# Designing a minibinder against a DUF2019 protein

The binder covers a mostly helical surface of the DUF2019 domain-containing protein from Xanthobacter tagetidis, where nonpolar side chains lie among charged and polar ones. The 64-residue minibinder meets it mainly with helices 2 and 3.

Target sequence: MKSRIPPNSSVEELVELFVAIALDQEEANIDFDSRRFNKLYGQMDEARKRLKAMPGDKRSALVPLLQHPNLEVRLRAAKSTLAVAPEAARATLEALRKITHTPQASDAGMCLRALDQGICKPT

Starting binder sequence: MVEKLIEKAKKIAEENKNITKIKLFELLKRLFIQFTRKGGYFSEDEEDEIMDYLFELLDKVEDD

All structures and shifts in binding described here are computed predictions, unconfirmed by experiment. Each trial mutates the reference, meaning the best binder so far, and is compared with it.

## Helices 2 and 3 and the loop between them

Q: What does E26M+F55Q do to the starting design?

A: It ranks far lower. In helix 3, binder F55 lies against target M110, R113, A114, Q117 and I119, while E26 in helix 2 only grazes target Y41. The variant has no reliable bound structure. Losing the well-packed ring is the likelier cause, though this trial cannot separate the mutations.

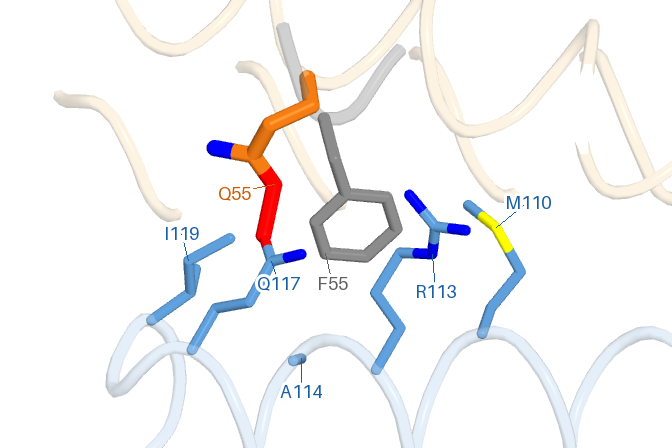
F55Q, with the old side chain in gray, the new one in orange, and target M110, R113, A114, Q117 and I119 in blue. Only one of the repeated predictions is pictured each time, with dashes for its possible hydrogen bonds; a bond that most other predictions lack is treated as absent in the text.

Q: How does R37T, in helix 2, fare?

A: It ranks higher and becomes the reference. The arginine rests against target N29, F32 and P103, whereas the threonine only brushes target N29, I30 and P103. These lighter contacts do not explain the gain.

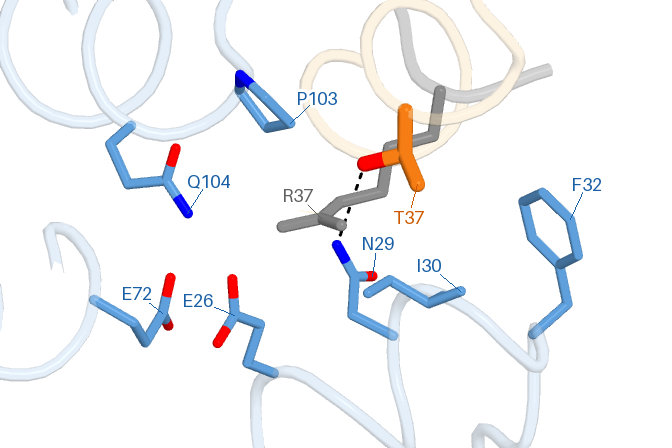
R37T among target residues including N29, I30, F32 and P103.

Q: What follows from K21R+I22V+R30K+F55N?

A: The calculation strongly disfavors it. In the reference, binder K21 and I22 touch target I119, and binder R30 touches target F37. The variant cannot be placed with confidence. The three helix 2 mutations are conservative, so suspicion falls on the small, polar asparagine replacing F55.

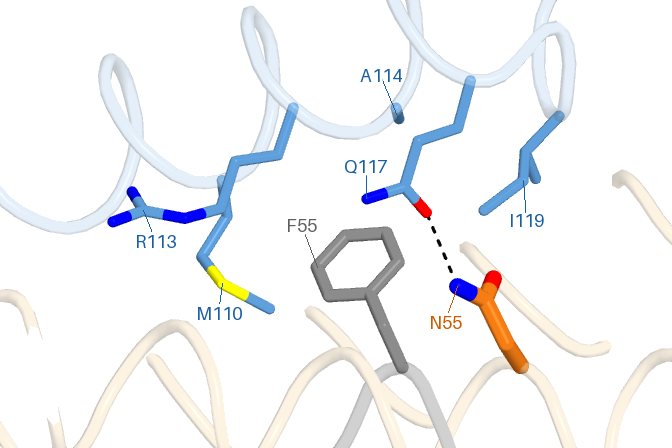
F55N beside target M110, R113, A114, Q117 and I119.

Q: What is the effect of M51Y, in helix 3?

A: The variant is predicted to bind much more weakly. Tyrosine meets target G109, M110 and R113, as methionine does, but binder I33 and E47 lose contact with target S106, which hydrogen bonds to binder T36 instead. A slim, flexible, nonpolar chain may be needed here for the neighboring contacts to settle.

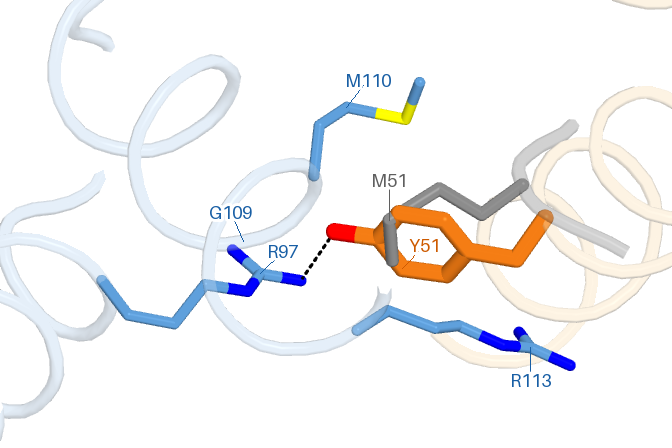
M51Y with target R97, G109, M110 and R113.

Q: How does the loop mutation Y41M compare?

A: It ranks about the same and is not kept. Either side chain leans on target H101, which suggests that this contact needs neither the ring nor its hydroxyl.

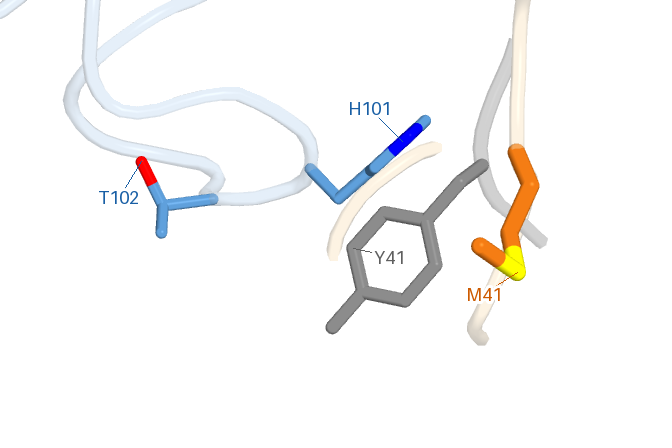
Y41M next to target H101 and T102.

## The face of helix 3 and its neighbors

Q: What happens with F55Q alone?

A: It ranks far lower, so this mutation suffices to account for the first trial's result. Phenylalanine spans the target patch from M110 to I119, and with glutamine no dependable complex emerges. A polar amide is probably a poor cover for this largely nonpolar surface.

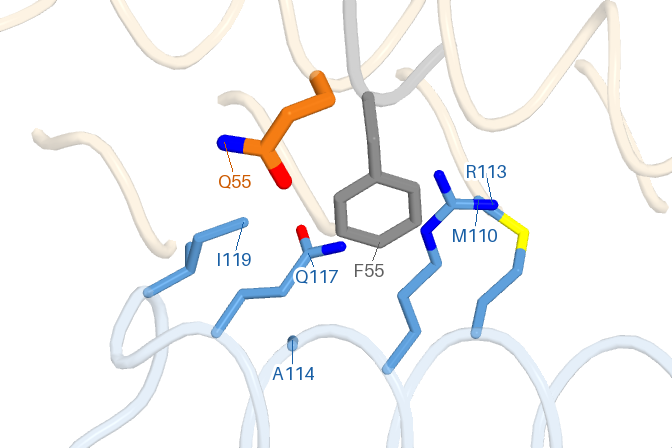
F55Q facing target M110, R113, A114, Q117 and I119.

Q: Where does R30L+M51E rank?

A: It ranks lower. Binder L30 gives up the arginine's contact with target F37. Binder E51 forms salt bridges with target R97 and R113 but no longer covers target G109 and M110, and binder I33 and E47 again lose target S106. The charge pairs apparently do not repay these losses, though either mutation could be responsible.

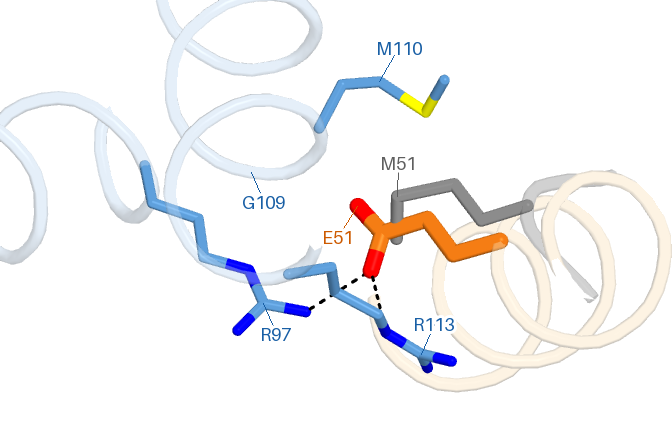
M51E with target R97, G109, M110 and R113.

Q: What about L54V+L58M, both in helix 3?

A: Predicted binding is much weaker. In the reference, binder L54 touches target M110 and binder L58 touches target I119. The variant finds no trustworthy placement. Both replacements are nonpolar, so side-chain shape seems to matter at one position or both.

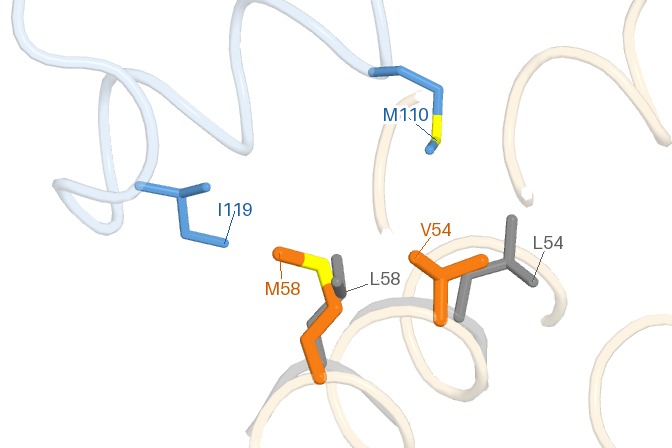
L54V+L58M overlaid on the earlier design's pose, with target M110 and I119.

## Early helix 2 and along helix 3

Q: What does I22M, early in helix 2, do?

A: The ranking hardly moves, and the reference stays. Methionine touches target I119 more lightly than isoleucine does. Binder F25 loses target C120 while binder D48 gains a salt bridge to target R113, changes that may offset each other.

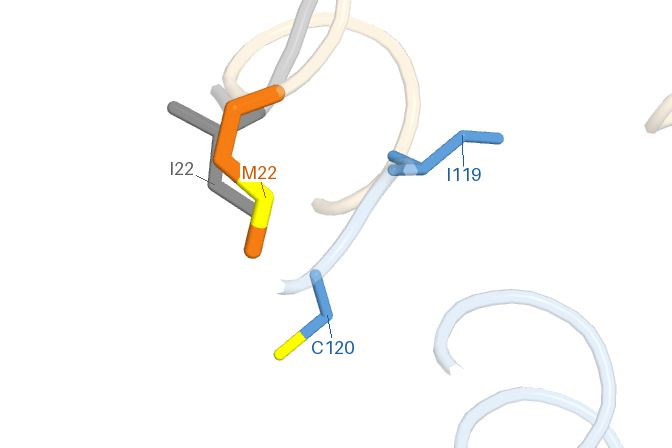
I22M near target I119 and C120.

Q: How does R30F+D48Q+F55R+L58F turn out?

A: It is heavily disfavored by the calculation. The mutations replace binder R30 at target F37, binder D48 near target R97 and R113, and binder F55 and L58 around target I119. The new contacts are too uncertain to describe. Putting a charge in place of the F55 ring is a plausible cause, but it is not isolated.

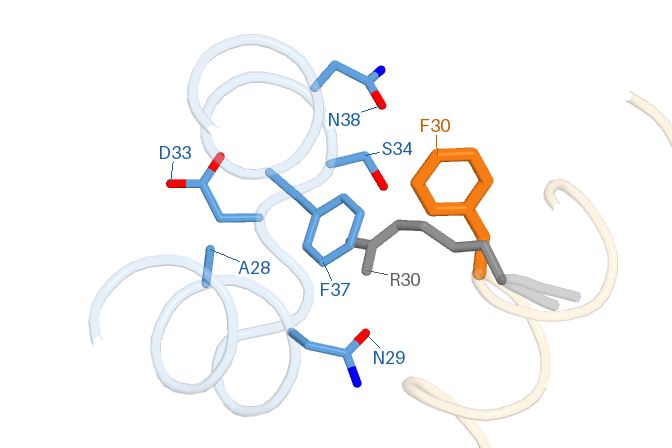
R30F overlaid on the earlier design's pose, with target residues including N29, F37 and N38.

Q: What comes of F25Y+D48E?

A: The variant is predicted to bind more tightly and becomes the reference. In helix 2, Y25 keeps the phenylalanine's packing against target M110, A114, I119 and C120, and adds hydrogen bonds to the target backbone at M110 and C111. In helix 3, D48 scarcely reaches target R97 and R113, while glutamate, one carbon longer, forms salt bridges with both. Each mutation adds polar contacts, and either may supply the gain.

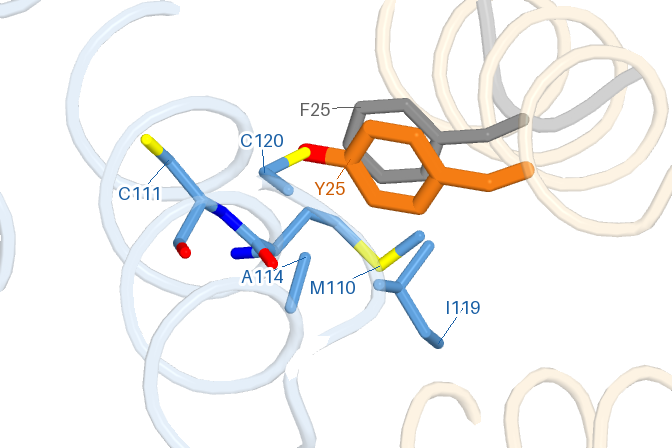
F25Y with target M110, C111, A114, I119 and C120.

## Around the target's P103 to I119 stretch

Q: What is the result of T36F+M51W?

A: It ranks far lower. Binder T36, in helix 2, touches only target P103, while F36 also reaches target H101, T102 and S106. Binder W51 adds target S106 to the methionine's contacts. However, binder T37, E48 and L54 lose their respective contacts with target I30, R113 and M110. The larger rings may gain local contact by displacing the rest of the interface.

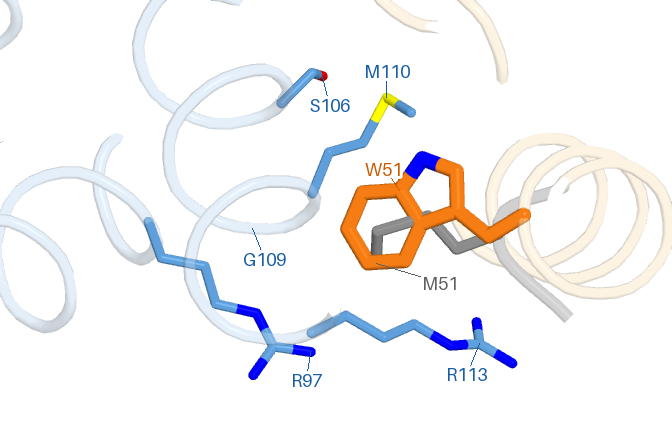
M51W with target R97, S106, G109, M110 and R113.

Q: How is F32Q+F55V judged?

A: The calculation disfavors it by a wide margin. Binder F32, in helix 2, covers target S106 and M110, and binder F55 also meets that methionine. Without these rings, no credible bound arrangement appears. Lost nonpolar packing is the likely reason, although the share due to F32Q is unknown.

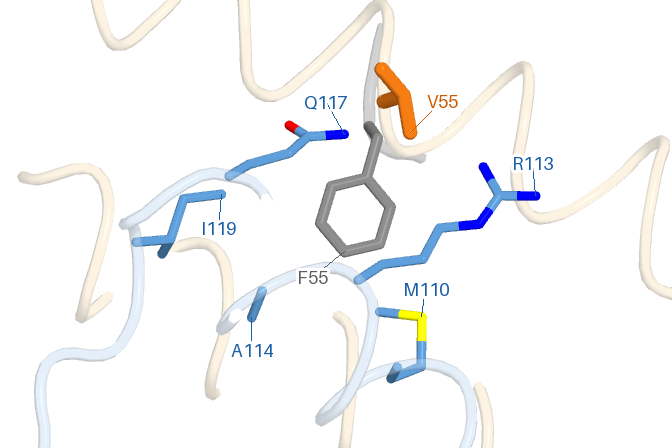
F55V overlaid on the earlier design's pose, with target M110, R113, A114, Q117 and I119.

Q: What about I22Y+I33V, both in helix 2?

A: This pair ranks higher and is carried forward. Binder Y22 keeps target I119 and extends to target C120. The smaller V33 holds target D107 but releases target P103 and S106, and binder T36 moves from target P103 to a hydrogen bond with target S106. Wider coverage at 22 or extra room at 33 could be what helps.

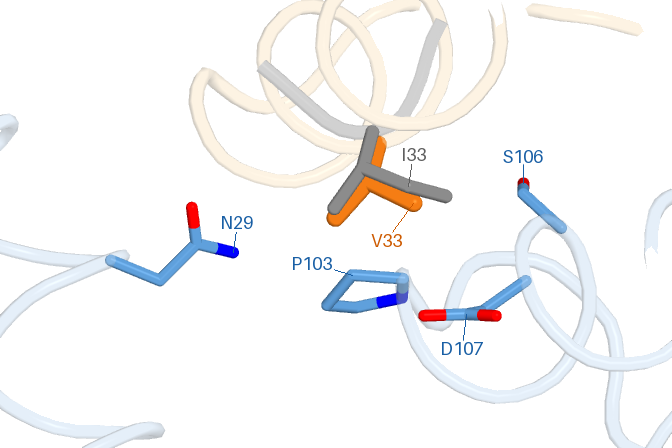
I33V with target N29, P103, S106 and D107.

Q: What does F55L do?

A: It is predicted to bind far more weakly. With leucine in place of the ring that spans target M110, R113, A114, Q117 and I119, the binder cannot be positioned reliably. Nonpolar character alone seems insufficient, and the patch probably needs the broad, flat face of phenylalanine.

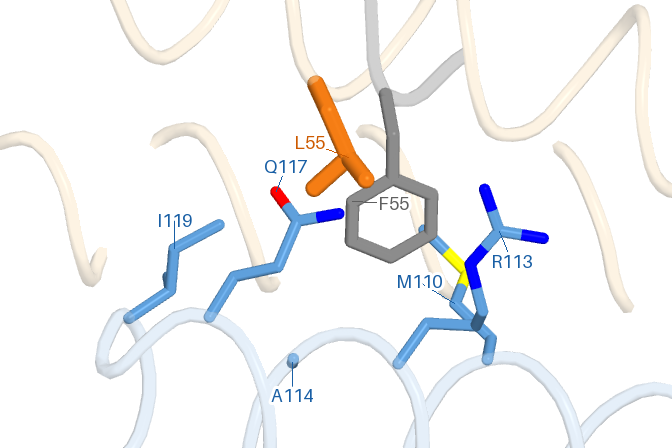
F55L beside target M110, R113, A114, Q117 and I119.

## Helix 2 and the residues before it

Q: How does F32L+T36I+T37Y+L54M fare?

A: It is favored by the calculation and becomes the reference. Binder L32 and M54 preserve their predecessors' contacts, including target M110. Binder I36 trades the hydrogen bond to target S106 for packing against target T102 and P103. Binder T37 touches target I30 and hydrogen bonds to target N29, whereas Y37 lies across target N29, I30 and P103 and bonds to target Q104. Binder Q34 now bonds to target N29. Fuller coverage around target P103 may explain the gain, but no single mutation can be credited.

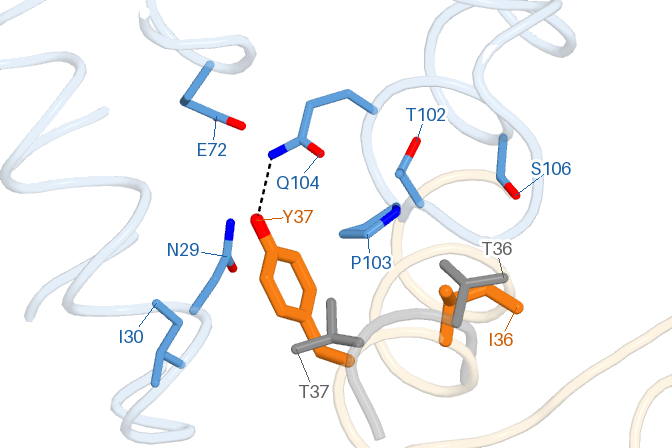
T36I+T37Y with target residues including N29, I30, T102, P103 and Q104.

Q: What follows from I6K+K29S?

A: Predicted binding is essentially unchanged, and neither mutation is kept. Position 6, in helix 1, has no lasting target contact with either side chain. Binder S29 still touches target M110 but loses the lysine's salt bridge to target D107, along with its closeness to the positive target K79. The lost attraction and the relieved repulsion may cancel.

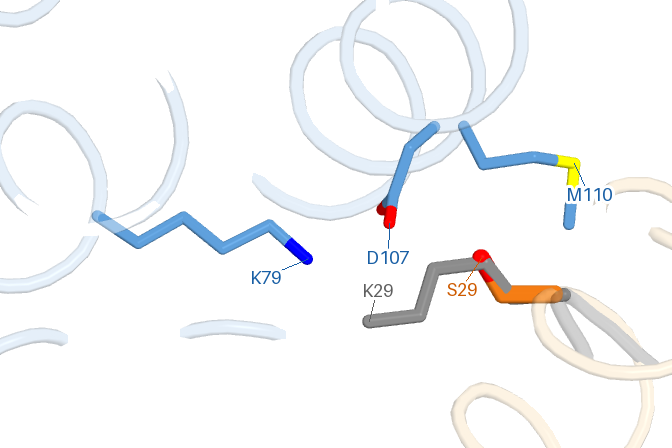
K29S with target K79, D107 and M110.

Q: Where does I19A+T20S+Y22F+R30Q rank?

A: It is about level with the reference, which stays. Binder loop positions 19 and 20 make no consistent target contact before or after. Binder F22 keeps target C120 but loses target I119, and binder Q30 retains the arginine's hydrogen bond to target N29 and packing against target F37. The largely preserved contacts fit the similar ranking.

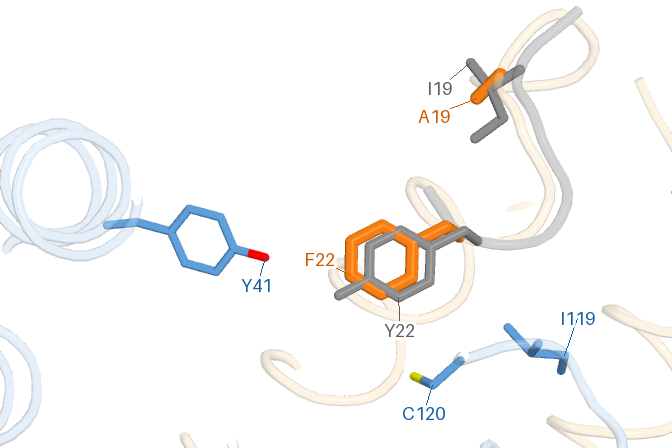
I19A+Y22F with target Y41, I119 and C120.

## The whole interface

The best design comes from the F32L+T36I+T37Y+L54M trial and ranks far higher than the start. Relative to the starting binder, it carries I22Y+F25Y+F32L+I33V+T36I+R37Y+D48E+L54M.

Final binder sequence: MVEKLIEKAKKIAEENKNITKYKLYELLKRLLVQFIYKGGYFSEDEEEEIMDYMFELLDKVEDD

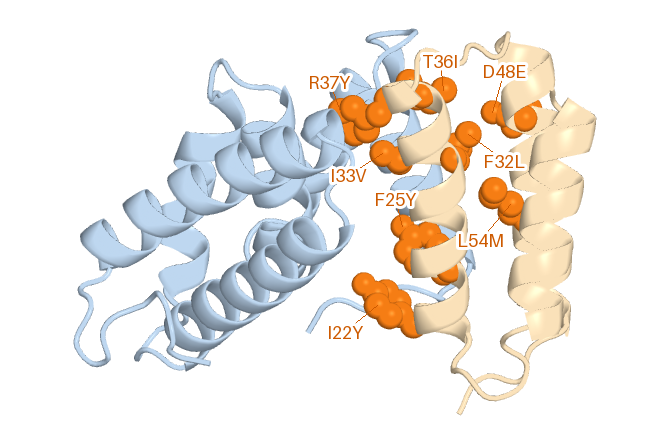
The final complex, with the target in pale blue, the binder in pale orange and the side chains that differ from the start as orange spheres.

The predictions favor a closely fitted nonpolar core over target M110, A114 and I119. On the binder, this means phenylalanine at 55 and methionine at 51, supported by leucine or phenylalanine at 32, leucine or methionine at 54, and leucine at 58.

Around that core, the favored binders have tyrosines at 25 and 37 that both pack and hydrogen bond, and glutamate at 48 to reach target R97 and R113. They also carry an aromatic residue at 22, valine at 33 and isoleucine at 36. These residues arrive in combinations, so their individual worth is uncertain. Binder positions 6, 19, 20, 29, 30 and 41 tolerate at least some change.

The calculations argue against replacing binder F55 with a polar, charged or smaller nonpolar residue, and against a bulky ring at 51. Glutamate at 51, tried only alongside R30L, and the pair L54V+L58M are also disfavored.